Scientist: An arginine projects from a helix of this target, a Pseudomonas transcriptional regulator, one turn from a tyrosine. The binder is an antibody Fv.

Target: MSTPLIVNSRQAFQANVIAGASANWMLHPGIQFRVQEEAQAQGIALRLEPQAVSRSQLYRALELRFERPQDFACCYLFLDPERALVIWQALPPNPDSAVLESLETAALSLAGLECLAPAPSSAIVRPCT

Starting design: VH: QVQLQESGPGLVKPSETLSLTCTVSGGSIRNRVLTWIRQPPGKGLEWIGYILFFGFTYYNPSLKSRVTISVDTSKSQFSLKLSSVTAADTAVYYCATDLDTDSLLDFYLDVWGHGTTVTVSS VL: DIQMTQSPSSVSASVGDRVTITCRASQGKKIPVAWYQQKPGKAPKLLIYATNNLQSGVPSRFSGSGSGTDFTLTISSLQPEDFATYYCQQIYSPPFTFGQGTKVEIK

In silico complex, binder last:
Amino acid sequence: MSTPLIVNSRQAFQANVIAGASANWMLHPGIQFRVQEEAQAQGIALRLEPQAVSRSQLYRALELRFERPQDFACCYLFLDPERALVIWQALPPNPDSAVLESLETAALSLAGLECLAPAPSSAIVRPCT
Amino acid sequence: QVQLQESGPGLVKPSETLSLTCTVSGGSIRNRVLTWIRQPPGKGLEWIGYILFFGFTYYNPSLKSRVTISVDTSKSQFSLKLSSVTAADTAVYYCATDLDTDSLLDFYLDVWGHGTTVTVSS
Amino acid sequence: DIQMTQSPSSVSASVGDRVTITCRASQGKKIPVAWYQQKPGKAPKLLIYATNNLQSGVPSRFSGSGSGTDFTLTISSLQPEDFATYYCQQIYSPPFTFGQGTKVEIK
């Protein structure tokens, strides 16, 4: 039994995900990316603690997910038992850095948190479909 | 302060469609859970369903085949249609919504309209 | 669907009495429950949210608690204005069902 590794960079997070390891990337107090299993599938979750998300951000995320399914079809939104907002996406097999960056960008865009992303290694955003 | 008021015909014939409107004033219809509830004479409260301002709905399965809830954000109104009514649909109909809470997505009904009585009769 | 079974159906009590109303969920754990007060001819008023949180403007004599599938509304010292019917509601899984109500009558 091991404690999840807390990392402070995109590169460290992606390296652990590619290696099949569990990691938590703390972007901001109360805002993190982590590896999370849902419905027996491994995925990446953007998790916003209740104090880190406004009511307007929650409803905006729900609205975007509902109105723009082509852009966000593989994003699953829910509140966890601690009332944190989770934006979860299933990991494809053998993910690389470009795929992971695309998933991270989609989650941040849905949450309205693009400003927290480090500069991308490429400008390409891969839509979920 | 957010206020709600139901409006619509008080008498509806059997087999016809009951149609009610709730007008939201003193605040925004956006970013809240917009709910319909009814109460038959001398009986308890029955949850009908809700709508979010962008069109997402959830209906009580017991009524789902007959219920439509819609929203018009430009008029600050949301509405209830209940088709194929019978005497069992005679009730006071309430609209209700959440107000300001610590919770991000709330189904607690903090603000209620005054209710409107609908009678289904020949 | 989660059914909420409320008891008693009615209670008569004197001013100053402690009144306890119970509500039982048919299934689930850690179900958030709301409690409402309804006076004749009026819309319900929210008293308690998330099982045990007192809504703003509600007198402190009202309290809520929950254990397993059992939930309680307590009025610690009944006042004349507390004559009303009380409803519980589960806020866990839609349809967000209500209990059938408890009528509180002041002797």

How do they meet?

Colleague: That arginine, Arg55, forms a salt bridge with VH Asp98, while several VH side chains pack on Tyr59. Numbering is sequential along each chain, and residues without a VH or VL label are the target's. All structures and binding effects here are computed estimates, untested by experiment.

Scientist: What does VH Leu105Glu/Phe107Trp do in CDR-H3?

Colleague: Predicted affinity falls. VH Leu105 packs on Tyr59 and hydrogen-bonds to Arg83 through its backbone, while VH Phe107 has no steady contact. The variant cannot be placed reliably, and neither change can be singled out.

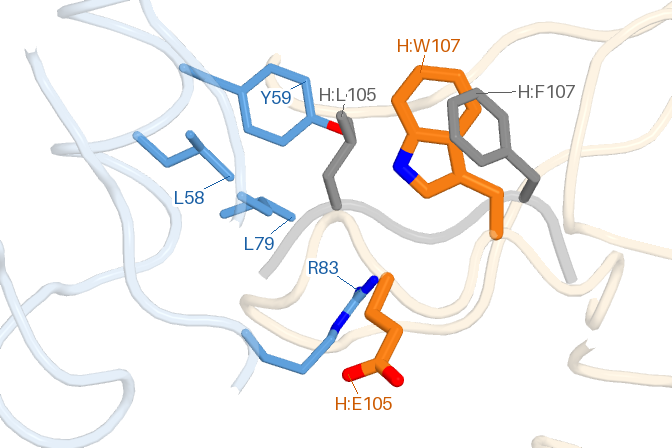
VH Leu105Glu/Phe107Trp overlaid on the earlier pose near Tyr59 and Arg83, with old side chains gray, new ones orange and target residues blue. Only one of the repeated predictions is pictured each time, with dashes for its possible hydrogen bonds; the text counts only contacts that most of the models share.

Scientist: And VH Arg30Ile, in CDR-H1?

Colleague: Predicted affinity decreases. The arginine only grazes Glu63, and the variant's pose is uncertain, so the contacts explain little.

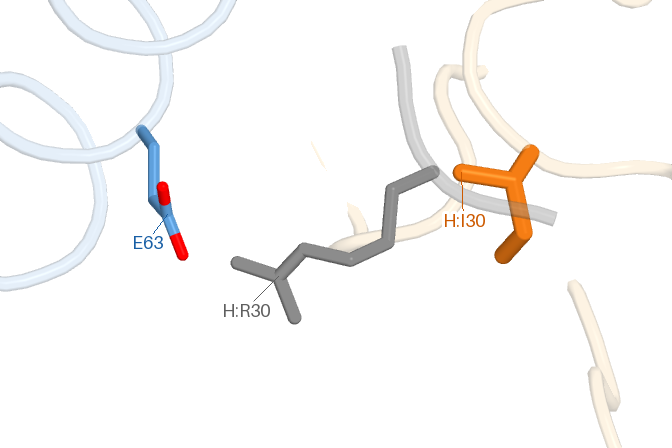
VH Arg30Ile beside Glu63.

Scientist: How about VH Arg32Pro/Asp98Glu, in CDR-H1 and CDR-H3?

Colleague: Predicted affinity falls, with no dependable pose. VH Arg32 only brushes Arg55 and Tyr59, but proline could distort its loop. The longer glutamate might also misalign the salt bridge to Arg55.

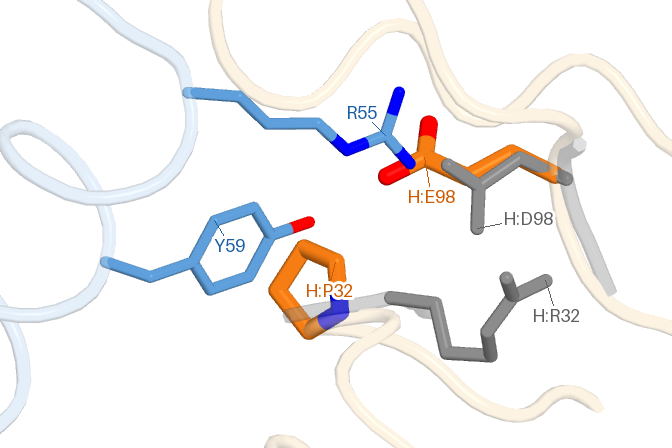
VH Arg32Pro/Asp98Glu overlaid on the earlier pose near Arg55 and Tyr59.

Scientist: What about VH Asn31Ile/Arg32Glu, both in CDR-H1?

Colleague: The pair decreases predicted affinity and leaves the pose unresolved. VH Asn31 packs on Tyr59, and its backbone bonds to Arg55. A branched side chain or the neighboring charge reversal could disturb that.

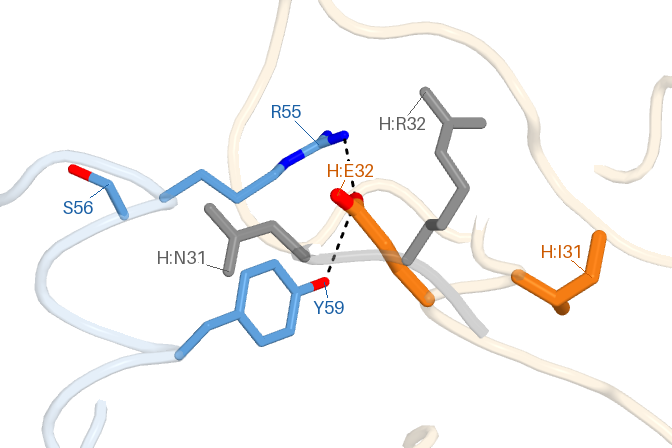
VH Asn31Ile/Arg32Glu near Arg55, Ser56 and Tyr59.

Scientist: And VH Asn31Tyr alone?

Colleague: Predicted affinity falls, again without a trustworthy pose. Both replacements of VH Asn31 are bulkier and less polar, so perhaps a small polar residue fits best beside Arg55 and Tyr59.

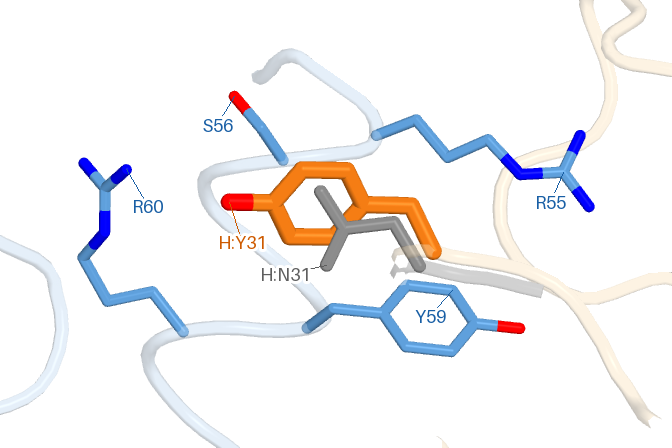
VH Asn31Tyr near Arg55, Tyr59 and Arg60.

Scientist: What comes of VH Phe54Trp/Thr101Ile?

Colleague: Predicted affinity decreases. In CDR-H2, VH Phe54 rests on Leu62, Glu63 and Phe66; in CDR-H3, VH Thr101 skims Arg55. Either larger side chain might crowd the target, but no clear pose emerges. The starting design remains the best design so far.

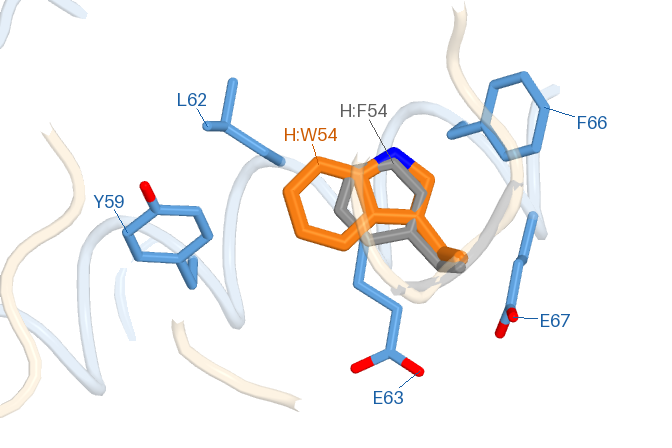
VH Phe54Trp overlaid on the earlier pose near Leu62, Glu63 and Phe66.

Scientist: Suppose VH Leu104Met/Leu105Glu joins VL Ser93Lys, in CDR-L3?

Colleague: Predicted affinity rises, making this the best design so far. The pose shifts. VH Leu104 packs only on Val53, whereas methionine also reaches Pro50, Ser54, Arg55, Leu58 and Leu79, with a backbone bond to Arg83. VH residue 105 trades Tyr59 for Pro50 and Gln51, keeping its Arg83 bond. VL Lys93 forms a salt bridge with Glu82, where serine has no steady contact. The changes share the credit, though the glutamate evidently works in different company from round one.

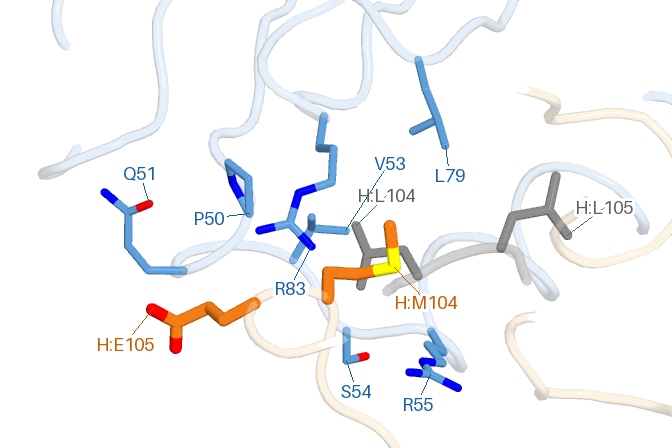
VH Leu104Met/Leu105Glu among Pro50, Gln51, Val53, Arg55, Leu79 and Arg83.

Scientist: From there, what does VH Arg30Ile/Glu105Leu do?

Colleague: Predicted affinity falls sharply, and no reliable pose remains. VH Arg30 now hydrogen-bonds to Tyr59, which isoleucine's side chain cannot do, and VH Glu105 lies against Pro50 and Gln51. Either polar residue may support the shifted pose.

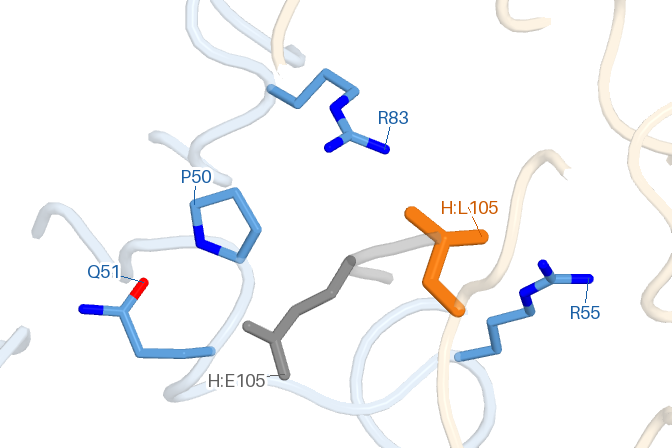
VH Glu105Leu overlaid on the earlier pose near Pro50, Gln51 and Arg83.

Scientist: And VH Arg32Asn with VL Pro32Asn, in CDR-H1 and CDR-L1?

Colleague: Predicted affinity increases, and both are kept. The contacts don't show why: VH residue 32 grazes Arg55 before and after, and VL residue 32 never makes steady contact. Removing a positive charge near Arg55 might help.

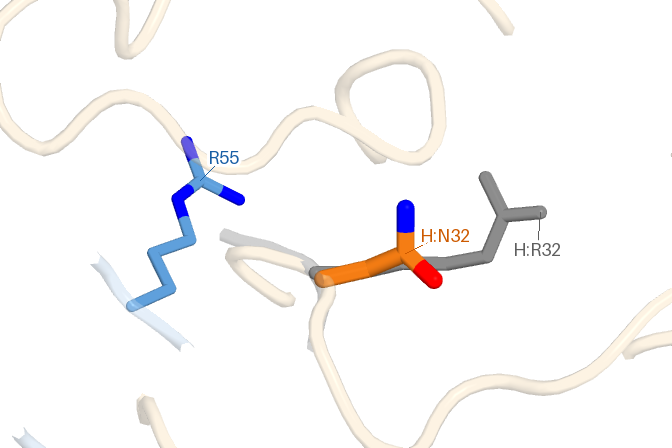
VH Arg32Asn beside Arg55.

Scientist: What does VL Pro94Ala do in CDR-L3?

Colleague: It brings a large rise in predicted affinity and becomes the best design so far. Proline hardly reaches Pro81; alanine packs on it and forms a backbone-to-backbone hydrogen bond. Unlike proline, alanine has a backbone NH to donate, a likely reason for the gain. VL Tyr92 also bonds to Glu82, VH Tyr50 meets Leu79 and VH Phe56 meets Leu77, although VL Lys93 loses its salt bridge and VH Arg30 leaves Tyr59.

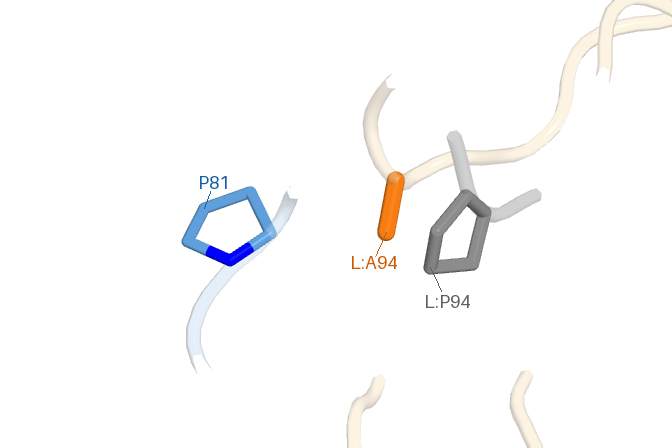
VL Pro94Ala beside Pro81.

Scientist: How does VH Phe53Asn fare in CDR-H2?

Colleague: Predicted affinity holds about steady, so phenylalanine stays. Its ring covers Arg55, Leu58 and Tyr59, while asparagine keeps only Tyr59. New packing of VH Met104 on Ser54 and VH Phe107 on Arg55 may compensate.

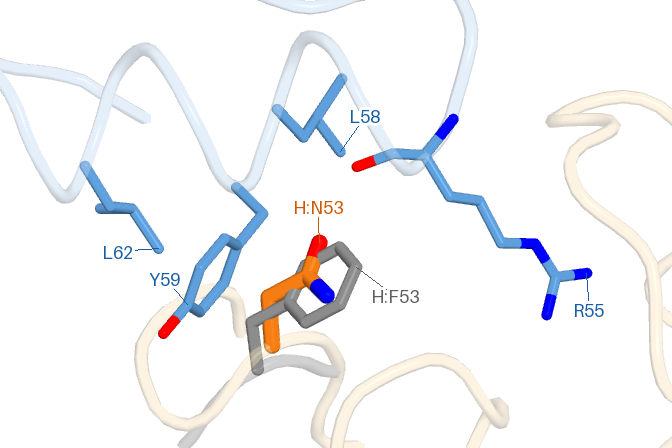
VH Phe53Asn near Arg55, Leu58 and Tyr59.

Scientist: What about VH Tyr50Val, in CDR-H2, with VL Lys93Met/Ala94Val?

Colleague: Predicted affinity decreases steeply, with no credible pose. Valine may be too short to replace VH Tyr50 on Leu79, methionine removes the charge beside Glu82, and a branched residue may crowd Pro81. Their effects cannot be separated.

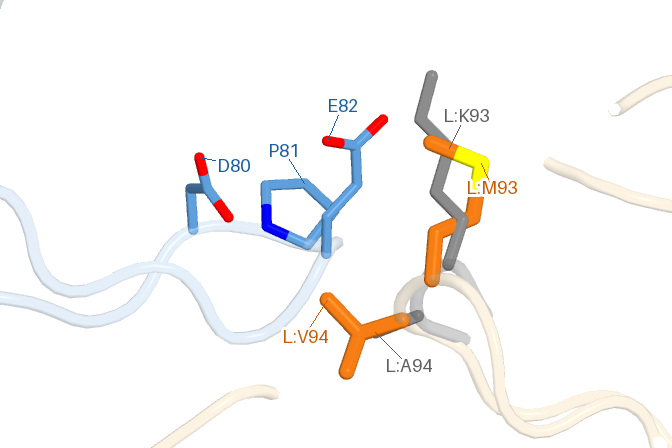
VL Lys93Met/Ala94Val overlaid on the earlier pose near Asp80, Pro81 and Glu82.

Scientist: And VH Met104Leu?

Colleague: Predicted affinity is essentially unchanged, and methionine is retained. Leucine loses packing on Leu79 and Arg83 but adds Ser54, keeping Pro50, Val53, Arg55, Leu58 and the backbone bond. So the broad contact first seen with methionine probably owes much to the shifted pose.

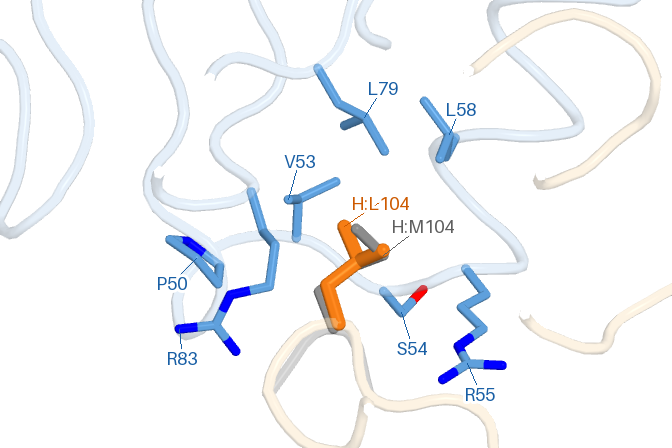
VH Met104Leu among Pro50, Val53, Arg55, Leu58 and Leu79.

Scientist: What happens with VH Met104Tyr and, in CDR-L3, VL Ile91Ser/Tyr92Gln?

Colleague: A large fall in predicted affinity, and the pose becomes uncertain. A rigid ring may not fit the hollow that accepts methionine or leucine. But VL Tyr92, which packs on and bonds to Glu82, is replaced too, as is VL Ile91 at the edge of Arg83.

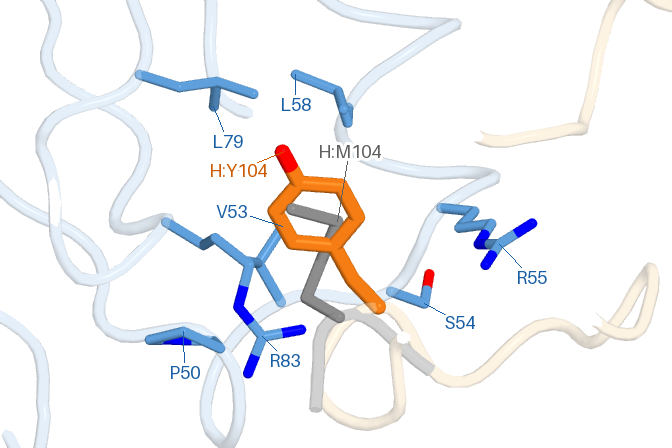
VH Met104Tyr among Pro50, Val53, Arg55, Leu58 and Leu79.

Scientist: How about VH Arg30Ile/Phe53Asn?

Colleague: Predicted affinity stays about level, and neither is kept. VH Arg30 has no steady contact in this design, which may be why isoleucine is tolerated here. It packs on Tyr59, as does VH Phe54, while VH Asn53 again gives up Arg55 and Leu58.

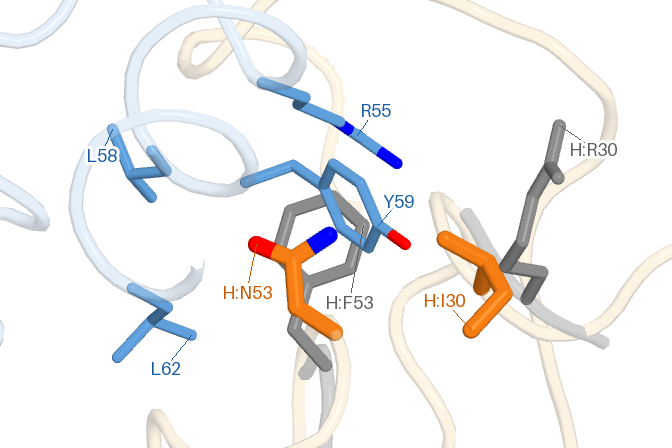
VH Arg30Ile/Phe53Asn near Arg55, Leu58 and Tyr59.

Scientist: And VH Phe107Trp on its own?

Colleague: There is little difference in predicted affinity, so it is not adopted. Phenylalanine now packs on Arg83, and the larger ring adds Leu79. VL Ile91 gains a backbone bond to Arg83 while VH Asp106 loses one to Arg55, so gains and losses may cancel.

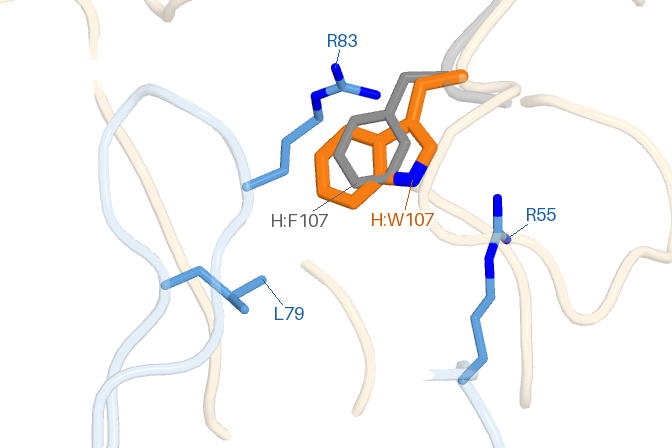
VH Phe107Trp near Arg55, Leu79 and Arg83.

Scientist: What does VH Gly55Glu/Tyr58Asn do around CDR-H2?

Colleague: Predicted affinity increases, and both changes are kept. VH Tyr58 packs on Asp80 and Pro81; asparagine instead hydrogen-bonds to the backbone of Leu79, a strand residue. Glutamate just brushes Leu62, where glycine has no steady contact, and VH Arg30 returns to Tyr59. The new bond is a plausible cause, but neither change appears alone.

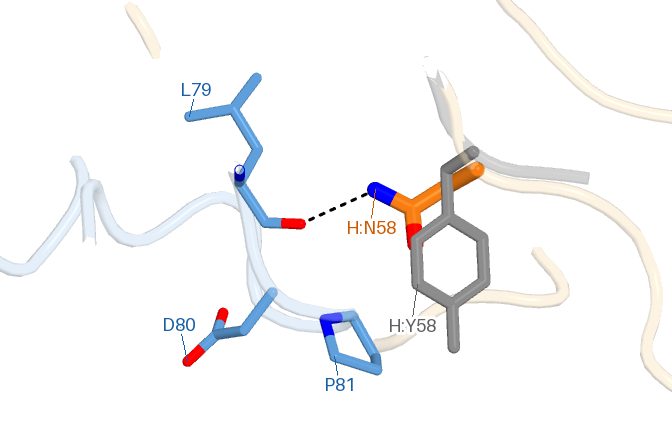
VH Tyr58Asn near Leu79, Asp80 and Pro81.

Scientist: Which design is best overall?

Colleague: That one, with predicted affinity far above the start and a confidently modeled interface. It carries VH Arg32Asn/Gly55Glu/Tyr58Asn/Leu104Met/Leu105Glu and VL Pro32Asn/Ser93Lys/Pro94Ala.

Final design: VH: QVQLQESGPGLVKPSETLSLTCTVSGGSIRNNVLTWIRQPPGKGLEWIGYILFFEFTNYNPSLKSRVTISVDTSKSQFSLKLSSVTAADTAVYYCATDLDTDSMEDFYLDVWGHGTTVTVSS VL: DIQMTQSPSSVSASVGDRVTITCRASQGKKINVAWYQQKPGKAPKLLIYATNNLQSGVPSRFSGSGSGTDFTLTISSLQPEDFATYYCQQIYKAPFTFGQGTKVEIK

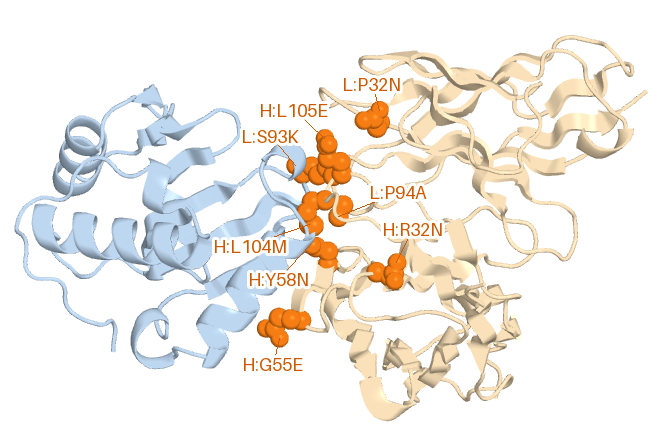
The final complex, with the target pale blue, the binder pale orange and side chains that differ from the start as orange spheres.

Scientist: So what does this target want from a binder?

Colleague: The predictions favor surrounding its two arginines with hydrogen-bond acceptors. Arg55 takes an aspartate at VH 98 and backbone bonds from VH 31, 102, 103 and 106. Arg83 takes backbone bonds from VH 104, VH 105 and VL 91.

They also favor methionine or leucine at VH 104 against Pro50, Val53 and Leu58, and glutamate at VH 105, at least in the shifted pose. Aromatic rings at VH 50 and 56 cover the hydrophobic patch around Leu79, with asparagine at VH 58 bonding to its backbone. The loop at Pro81 and Glu82 suits tyrosine, lysine and alanine at VL 92 to 94. VH 53 and 107 allow some latitude.

The clearest things to avoid are proline at VL 94 and tyrosine at VH 31. A ring at VH 104, valine at VH 50 or VL 94, and glutamate at VH 98 are also suspect, though each lowers predicted affinity only as part of a combination.